Substitutions in a nanobody against a bacterial DUF4406 domain-containing protein

Target sequence: MSKPVVYIASPYTKGDVAMNTHFQCKTFDTLLTDGKVWPIAPLWSHFQHTVFPRPYADWIAYDQALLPLYDACLRLTAHLPQVGYTQTESSGADGEVETFKRLGKPVFYSVEELYRWVDSRNAG

Starting nanobody: EVQLQASGGGFVQPGGSLRLSCAASGYTSDTYAIGWFRQAPGKEREFVSAIISGRDVTTYYADSVKGRFTISRDNSKNTVYLQMNSLRAEDTATYYCAPLRYGSDYDAPEAYAYWGQGTQVTVSS

Structure prediction before any mutation:
Amino acid sequence: MSKPVVYIASPYTKGDVAMNTHFQCKTFDTLLTDGKVWPIAPLWSHFQHTVFPRPYADWIAYDQALLPLYDACLRLTAHLPQVGYTQTESSGADGEVETFKRLGKPVFYSVEELYRWVDSRNAG
Amino acid sequence: EVQLQASGGGFVQPGGSLRLSCAASGYTSDTYAIGWFRQAPGKEREFVSAIISGRDVTTYYADSVKGRFTISRDNSKNTVYLQMNSLRAEDTATYYCAPLRYGSDYDAPEAYAYWGQGTQVTVSS
């Protein structure tokens, strides 16, 4: 089977934006390096908003409209143990999880769960 | 750029009702996200309710107000309402509305901007 496209849902605004962004970038890089999935993260909307801001509901609508294109959701706690940072709560990320559930698509809460699912797909 | 003004506060007895209004004259997008927060003296600003109008309209409530408060929008007037029923003394606070500005975390005050003055709600016998 082709590599699944996996959406990373993790905190952004709640907690520390810089640490949340770093964690999401690190997760993206790890998934890309491991080569089992194609990672996708909602970082572009945040960057675009910084340059050309708009009512944030527009980004929610835009990002939500793209979720049906992806195969699965990876919902993570933003965790950077070297600096003692943890942020789990994110109503935004939880809203994205609910969208994947409505679409009948899998949601995973750890990279280990995700990779078990990928391996099972490939084994048949 | 746009400050939303909350109005409709006042004095009410426990068990009573009030309807707050949040009006925005400069908001021209088909999509919008408005949150209500409240702050009692000496406390941090607390999430109350949010309405997010994107592809679908979704409403959210803090656990402490679920079943008593209803958020809605009148598109013809570009006004968001917070209907507050079964009011309790613990609901006493200044109520603020604001647009979501910095992310999709609708219950985080840091995701909102352009805070106005707010409207005082006092629940006392």

Residues are numbered sequentially along each chain, not by an antibody convention. In the starting model, the binder's CDR1 and CDR2 lay against target P55 and the helical residues A57, D58 and I60. CDR3 reached target H49 and Y56 and the loops bearing T13, K14, S90 and S91. All structures and binding effects here are computed estimates that would have to be confirmed by experiment.

Each design changed one binder residue in the parent sequence, meaning the best sequence up to that point, and was compared with it.

1. D56→I was predicted to impair binding severely. This CDR2 aspartate had no consistent contact with the target, yet with isoleucine no reliable complex could be modelled. The contacts do not explain the loss.

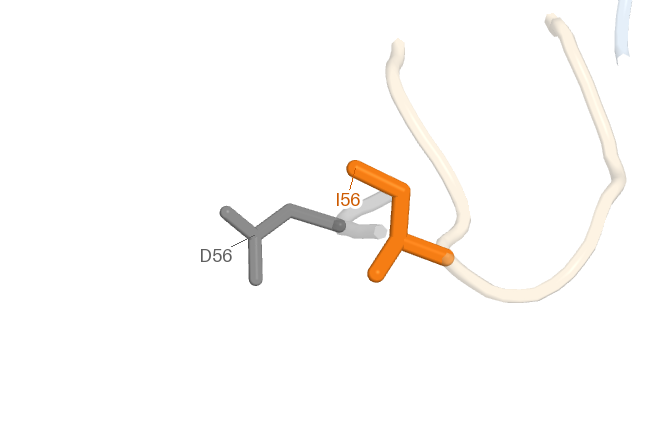
D56→I, with no target residue near enough to draw; close-ups show the old side chain in gray, the new in orange and target residues in blue. Dashes in these pictures mark polar contacts in a single prediction; the text goes by what most predictions agree on, which may be fewer bonds.

2. With R101→N, predicted binding was much weaker. The CDR3 arginine had rested against target H49 and hydrogen-bonded to it through both backbone and side chain. The shorter, uncharged asparagine left the binding mode uncertain, suggesting that this parent sequence depended on the arginine's contribution.

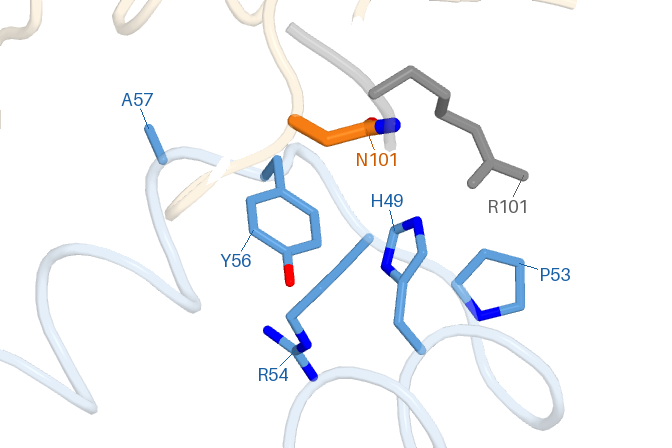
R101→N overlaid on the parent complex, near target H49, R54 and Y56.

3. Y32→W left predicted binding essentially unchanged. Either ring at this CDR1 position only grazed target A57, so the larger one apparently added little. Binder R101 exchanged its side-chain hydrogen bond to target H49 for one to the backbone of target R54. Tyrosine was retained.

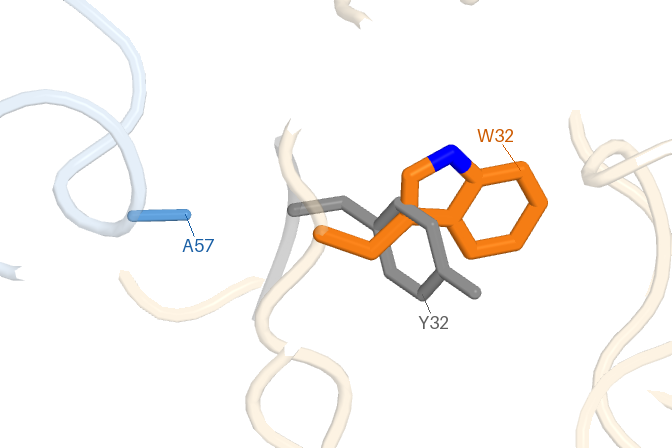
Y32→W beside target A57.

4. G103→E was predicted to impair binding greatly. The CDR3 glycine had lightly touched target T13 and Y56, and the glutamate variant had no dependable placement. A side chain here may crowd the target or restrict a backbone shape that glycine permits.

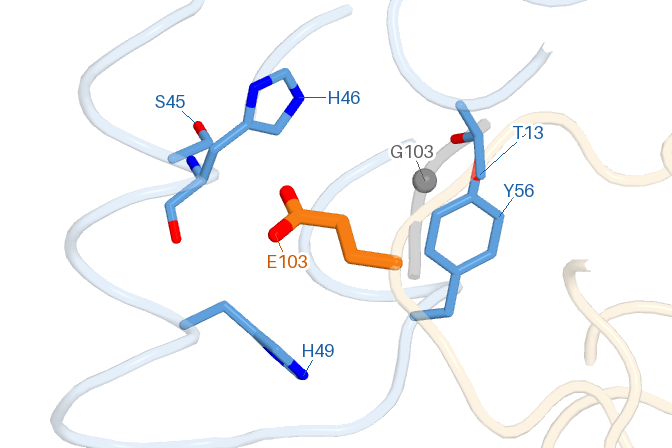
G103→E among target T13, H46, H49 and Y56.

5. Predicted binding became stronger with S104→K. Serine at this CDR3 position had simply lain against target I60. Lysine extended along target Y56, I60 and D63 and formed salt bridges with D63 and E96. Its hydrocarbon stem probably suited the nonpolar surface while carrying a positive charge to the acidic residues beyond. This design became the parent sequence.

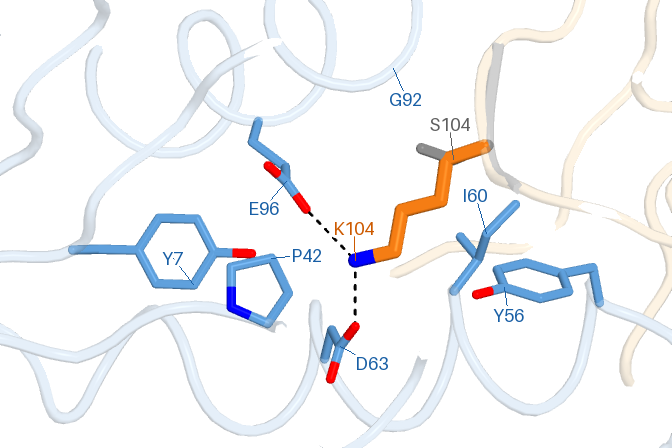
S104→K with target Y56, I60, D63 and E96.

6. Y106→N made predicted binding far weaker. The CDR3 tyrosine had leaned on target S91 and hydrogen-bonded to it through the binder backbone; with asparagine, the complex could not be modelled reliably. Asparagine has the same backbone groups, so the ring may have been needed to hold this segment in place.

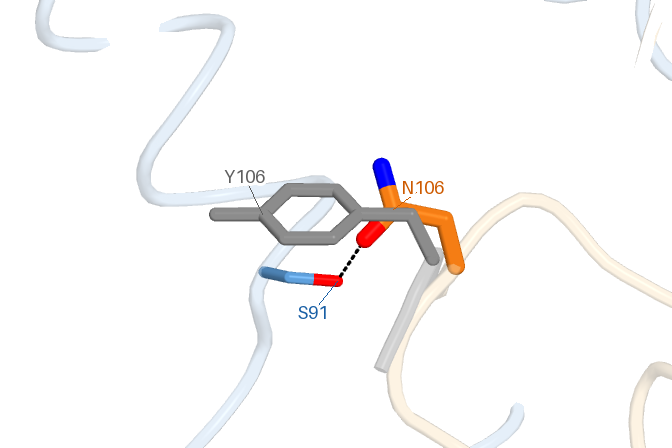
Y106→N next to target S91.

7. R101→N, now made alongside K104, was predicted to improve binding. Asparagine kept the backbone hydrogen bond to target H49 but lost the side-chain one, while binder Y27 regained contact with target P55. These small shifts do not readily explain the gain. The only difference from design 2 was K104, which may have anchored CDR3 well enough to make arginine dispensable. A substitution's effect can thus reverse with its background. N101 joined K104 in the parent sequence.

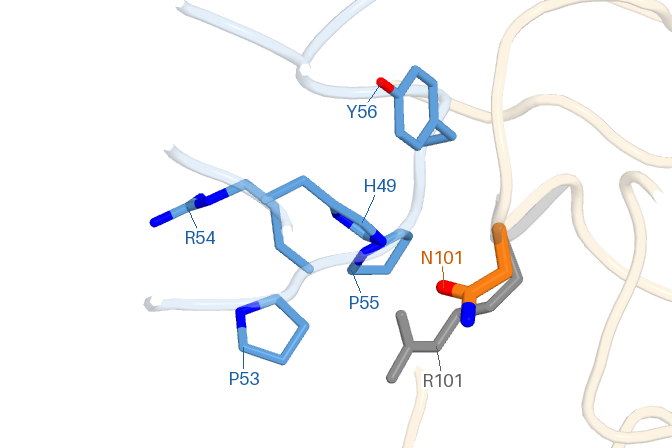
R101→N near target H49, P55 and Y56.

8. For G103→F, predicted binding was much weaker. Glycine had sat at the edge of contact with target Y12, T13 and Y56, and phenylalanine gave no credible arrangement. Since an acidic and an aromatic replacement fared alike, limited space or backbone geometry was a likelier cause than charge.

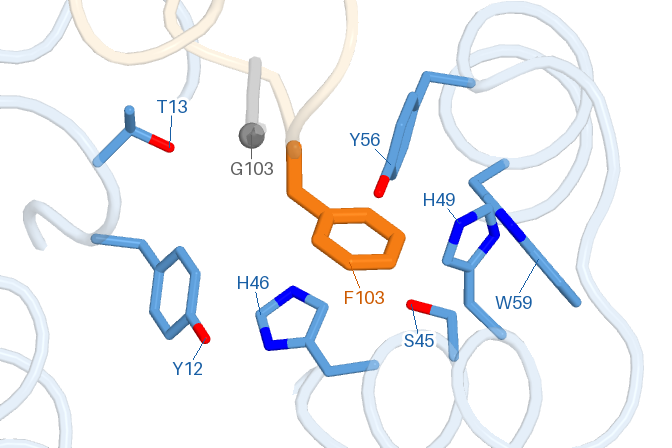
G103→F among target Y12, T13, H49 and Y56.

9. N101→L was predicted to impair binding. Leucine only brushed target H49 and Y56, and the backbone hydrogen bond to H49 disappeared, as did the contact of binder R55 with target Q64. Leucine is close to asparagine in size, so a polar side chain may help position the backbone here.

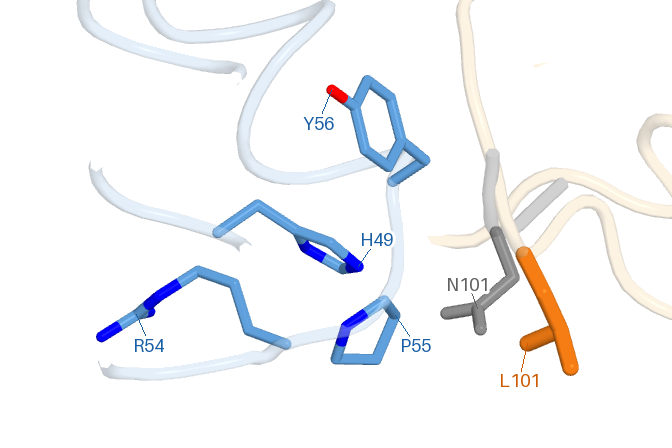
N101→L beside target H49 and Y56.

10. Predicted binding was far weaker after Y27→N. The CDR1 tyrosine had lain against target P55, a favorable pairing of aromatic ring and proline, whereas asparagine made no lasting contact. Binder R55 also left target Q64, and binder A108 left target K14, suggesting that the ring helped seat the whole nanobody.

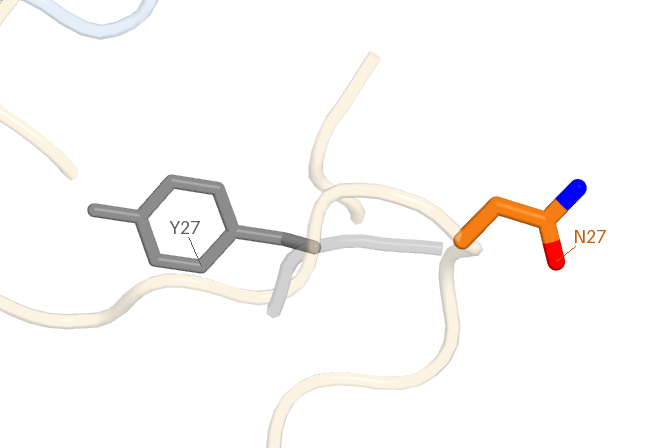
Y27→N with the parent binder overlaid on the new complex and no target residue near enough to draw.

11. A111→N was predicted to impair binding sharply. Alanine at this CDR3 position had fitted against target T13, and no trustworthy model emerged with asparagine. The larger amide may not have suited a spot that a methyl group filled.

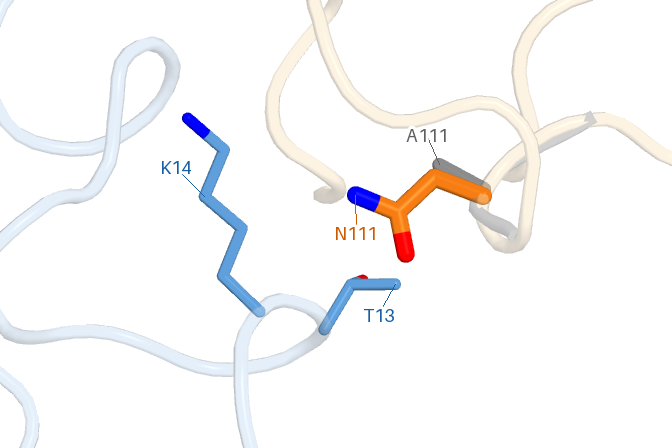
A111→N overlaid on the parent complex, near target T13 and K14.

12. K104→G gave much weaker predicted binding, and the nanobody's position became uncertain. Glycine removed the side chain that had run along target Y56 and I60 and paired with D63 and E96. It may also have loosened the loop. The result agreed with design 5 in making lysine a likely anchor.

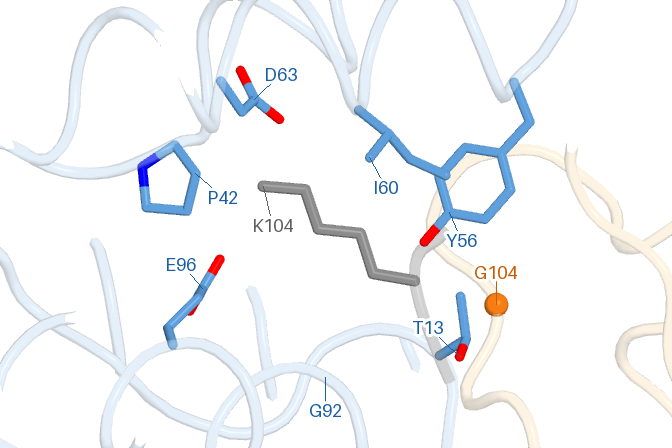
K104→G with target Y56, I60, D63 and E96.

13. T31→N was predicted to improve binding. In CDR1, threonine had touched target A57 and A61 and hydrogen-bonded to D58. Asparagine kept that bond and the A57 contact, and lay against D58 instead of A61. Binder S29 gained contact with target P55, and binder N101 added a side-chain hydrogen bond to target H49. Meanwhile, target Y56 lost its backbone hydrogen bond with binder L100 and its contact with binder K104. The gain may therefore have reflected a wider reseating of the loops. N31 was carried into the parent sequence.

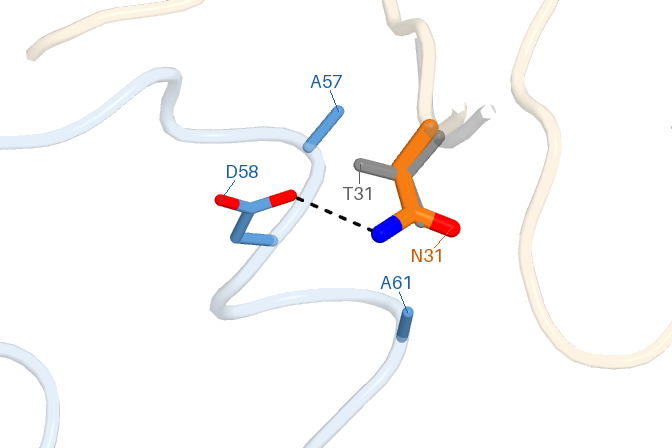
T31→N beside target A57, D58 and A61.

14. With A111→V, predicted binding was weaker. Valine still met target T13, and new contacts joined binder Y102 to target Y12 and binder R55 to target P68. However, binder N101 lost its hydrogen bonds to target H49, and binder Y27 left target P55. Together with design 11, this suggested that extra bulk here displaces the binder.

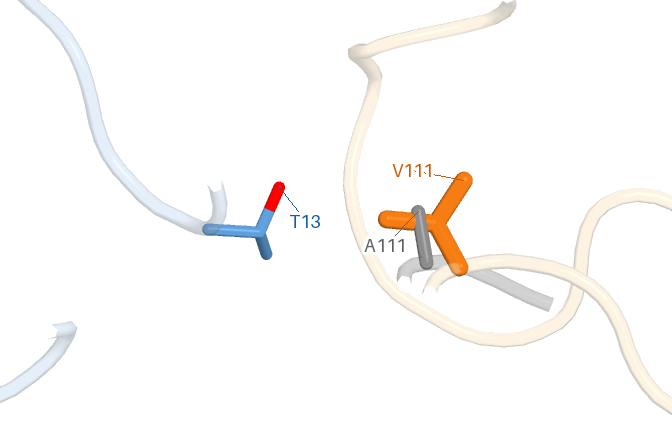
A111→V next to target T13.

15. A33→R was predicted to impair binding severely. The CDR1 alanine had sat against target A57, and the arginine variant could not be placed with confidence. A long, charged side chain probably had too little room at this close, nonpolar contact.

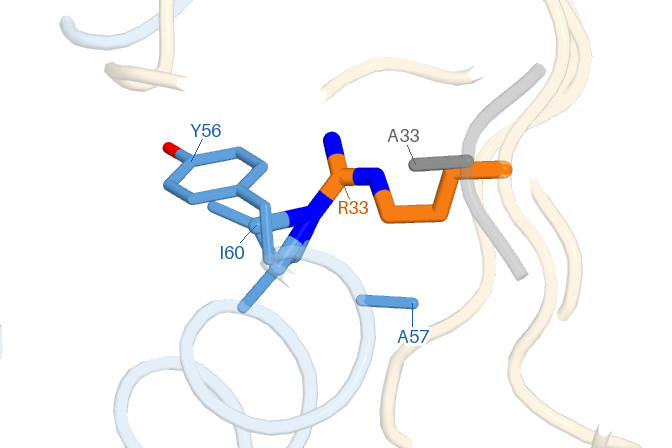
A33→R near target Y56, A57 and I60.

16. A33→M made predicted binding much weaker. Methionine only skimmed target A57 and I60. Binder Y102 came to rest on target H49 and Y56 but lost its backbone hydrogen bond to target T13, and binder N101 lost its bonds to H49. Methionine is uncharged, so size was the likely problem shared with arginine.

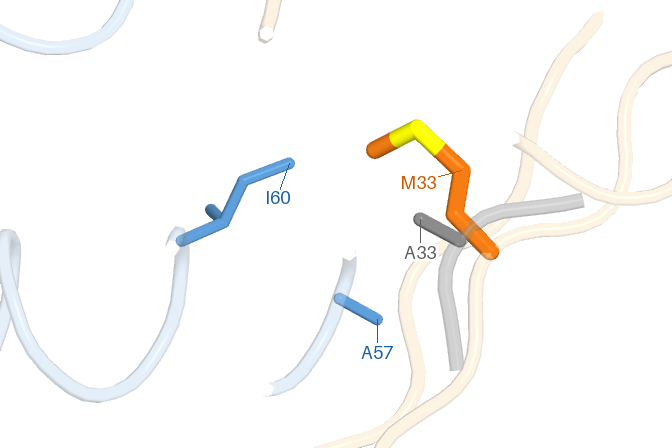
A33→M beside target A57 and I60.

17. Predicted binding was far weaker with S29→F. The CDR1 serine had touched target P55 and hydrogen-bonded to D58; phenylalanine lacked the hydroxyl for that bond and scarcely reached P55. Binder Y102 gained contact with target V17, but binder N101 lost its side-chain bond to target H49, and binder K104 and D105 lost their packing against target I60 and K14, respectively. A small polar residue apparently fitted this edge better.

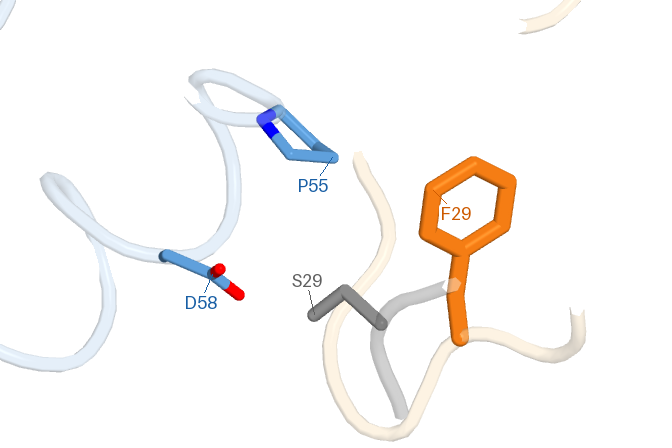
S29→F near target P55 and D58.

The best sequence was design 13, which carried T31→N + R101→N + S104→K. Its interface was modelled with confidence, and its predicted binding was much stronger than that of the starting nanobody.

Final sequence: EVQLQASGGGFVQPGGSLRLSCAASGYTSDNYAIGWFRQAPGKEREFVSAIISGRDVTTYYADSVKGRFTISRDNSKNTVYLQMNSLRAEDTATYYCAPLNYGKDYDAPEAYAYWGQGTQVTVSS

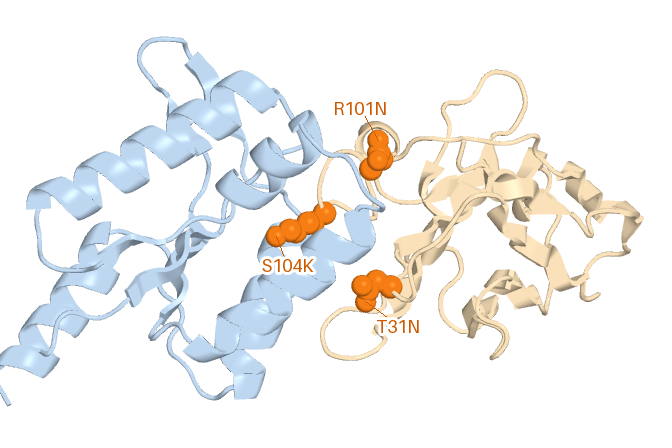
The final complex, with the target in pale blue, the binder in pale orange and side chains that differ from the start as orange spheres.

For this target, the predictions favor a lysine at binder position 104, crossing target I60 to reach the acidic D63 and E96. With that lysine present, they favor asparagine at 101, hydrogen-bonded to target H49. In CDR1, they favor an aromatic ring at 27 against target P55 and the small polar residues S29 and N31 bonded to target D58. Binder Y106 is best kept against target S91. Its neighbors D105 and D107 bonded to the target loops around K14 and S91, although neither was varied.

The predictions argue against enlarging binder G103, A33 or A111, where a close fit seems to matter most. They also disfavor the hydrophobic replacements tried at binder positions 29, 101 and 56, the last despite its lack of a steady target contact.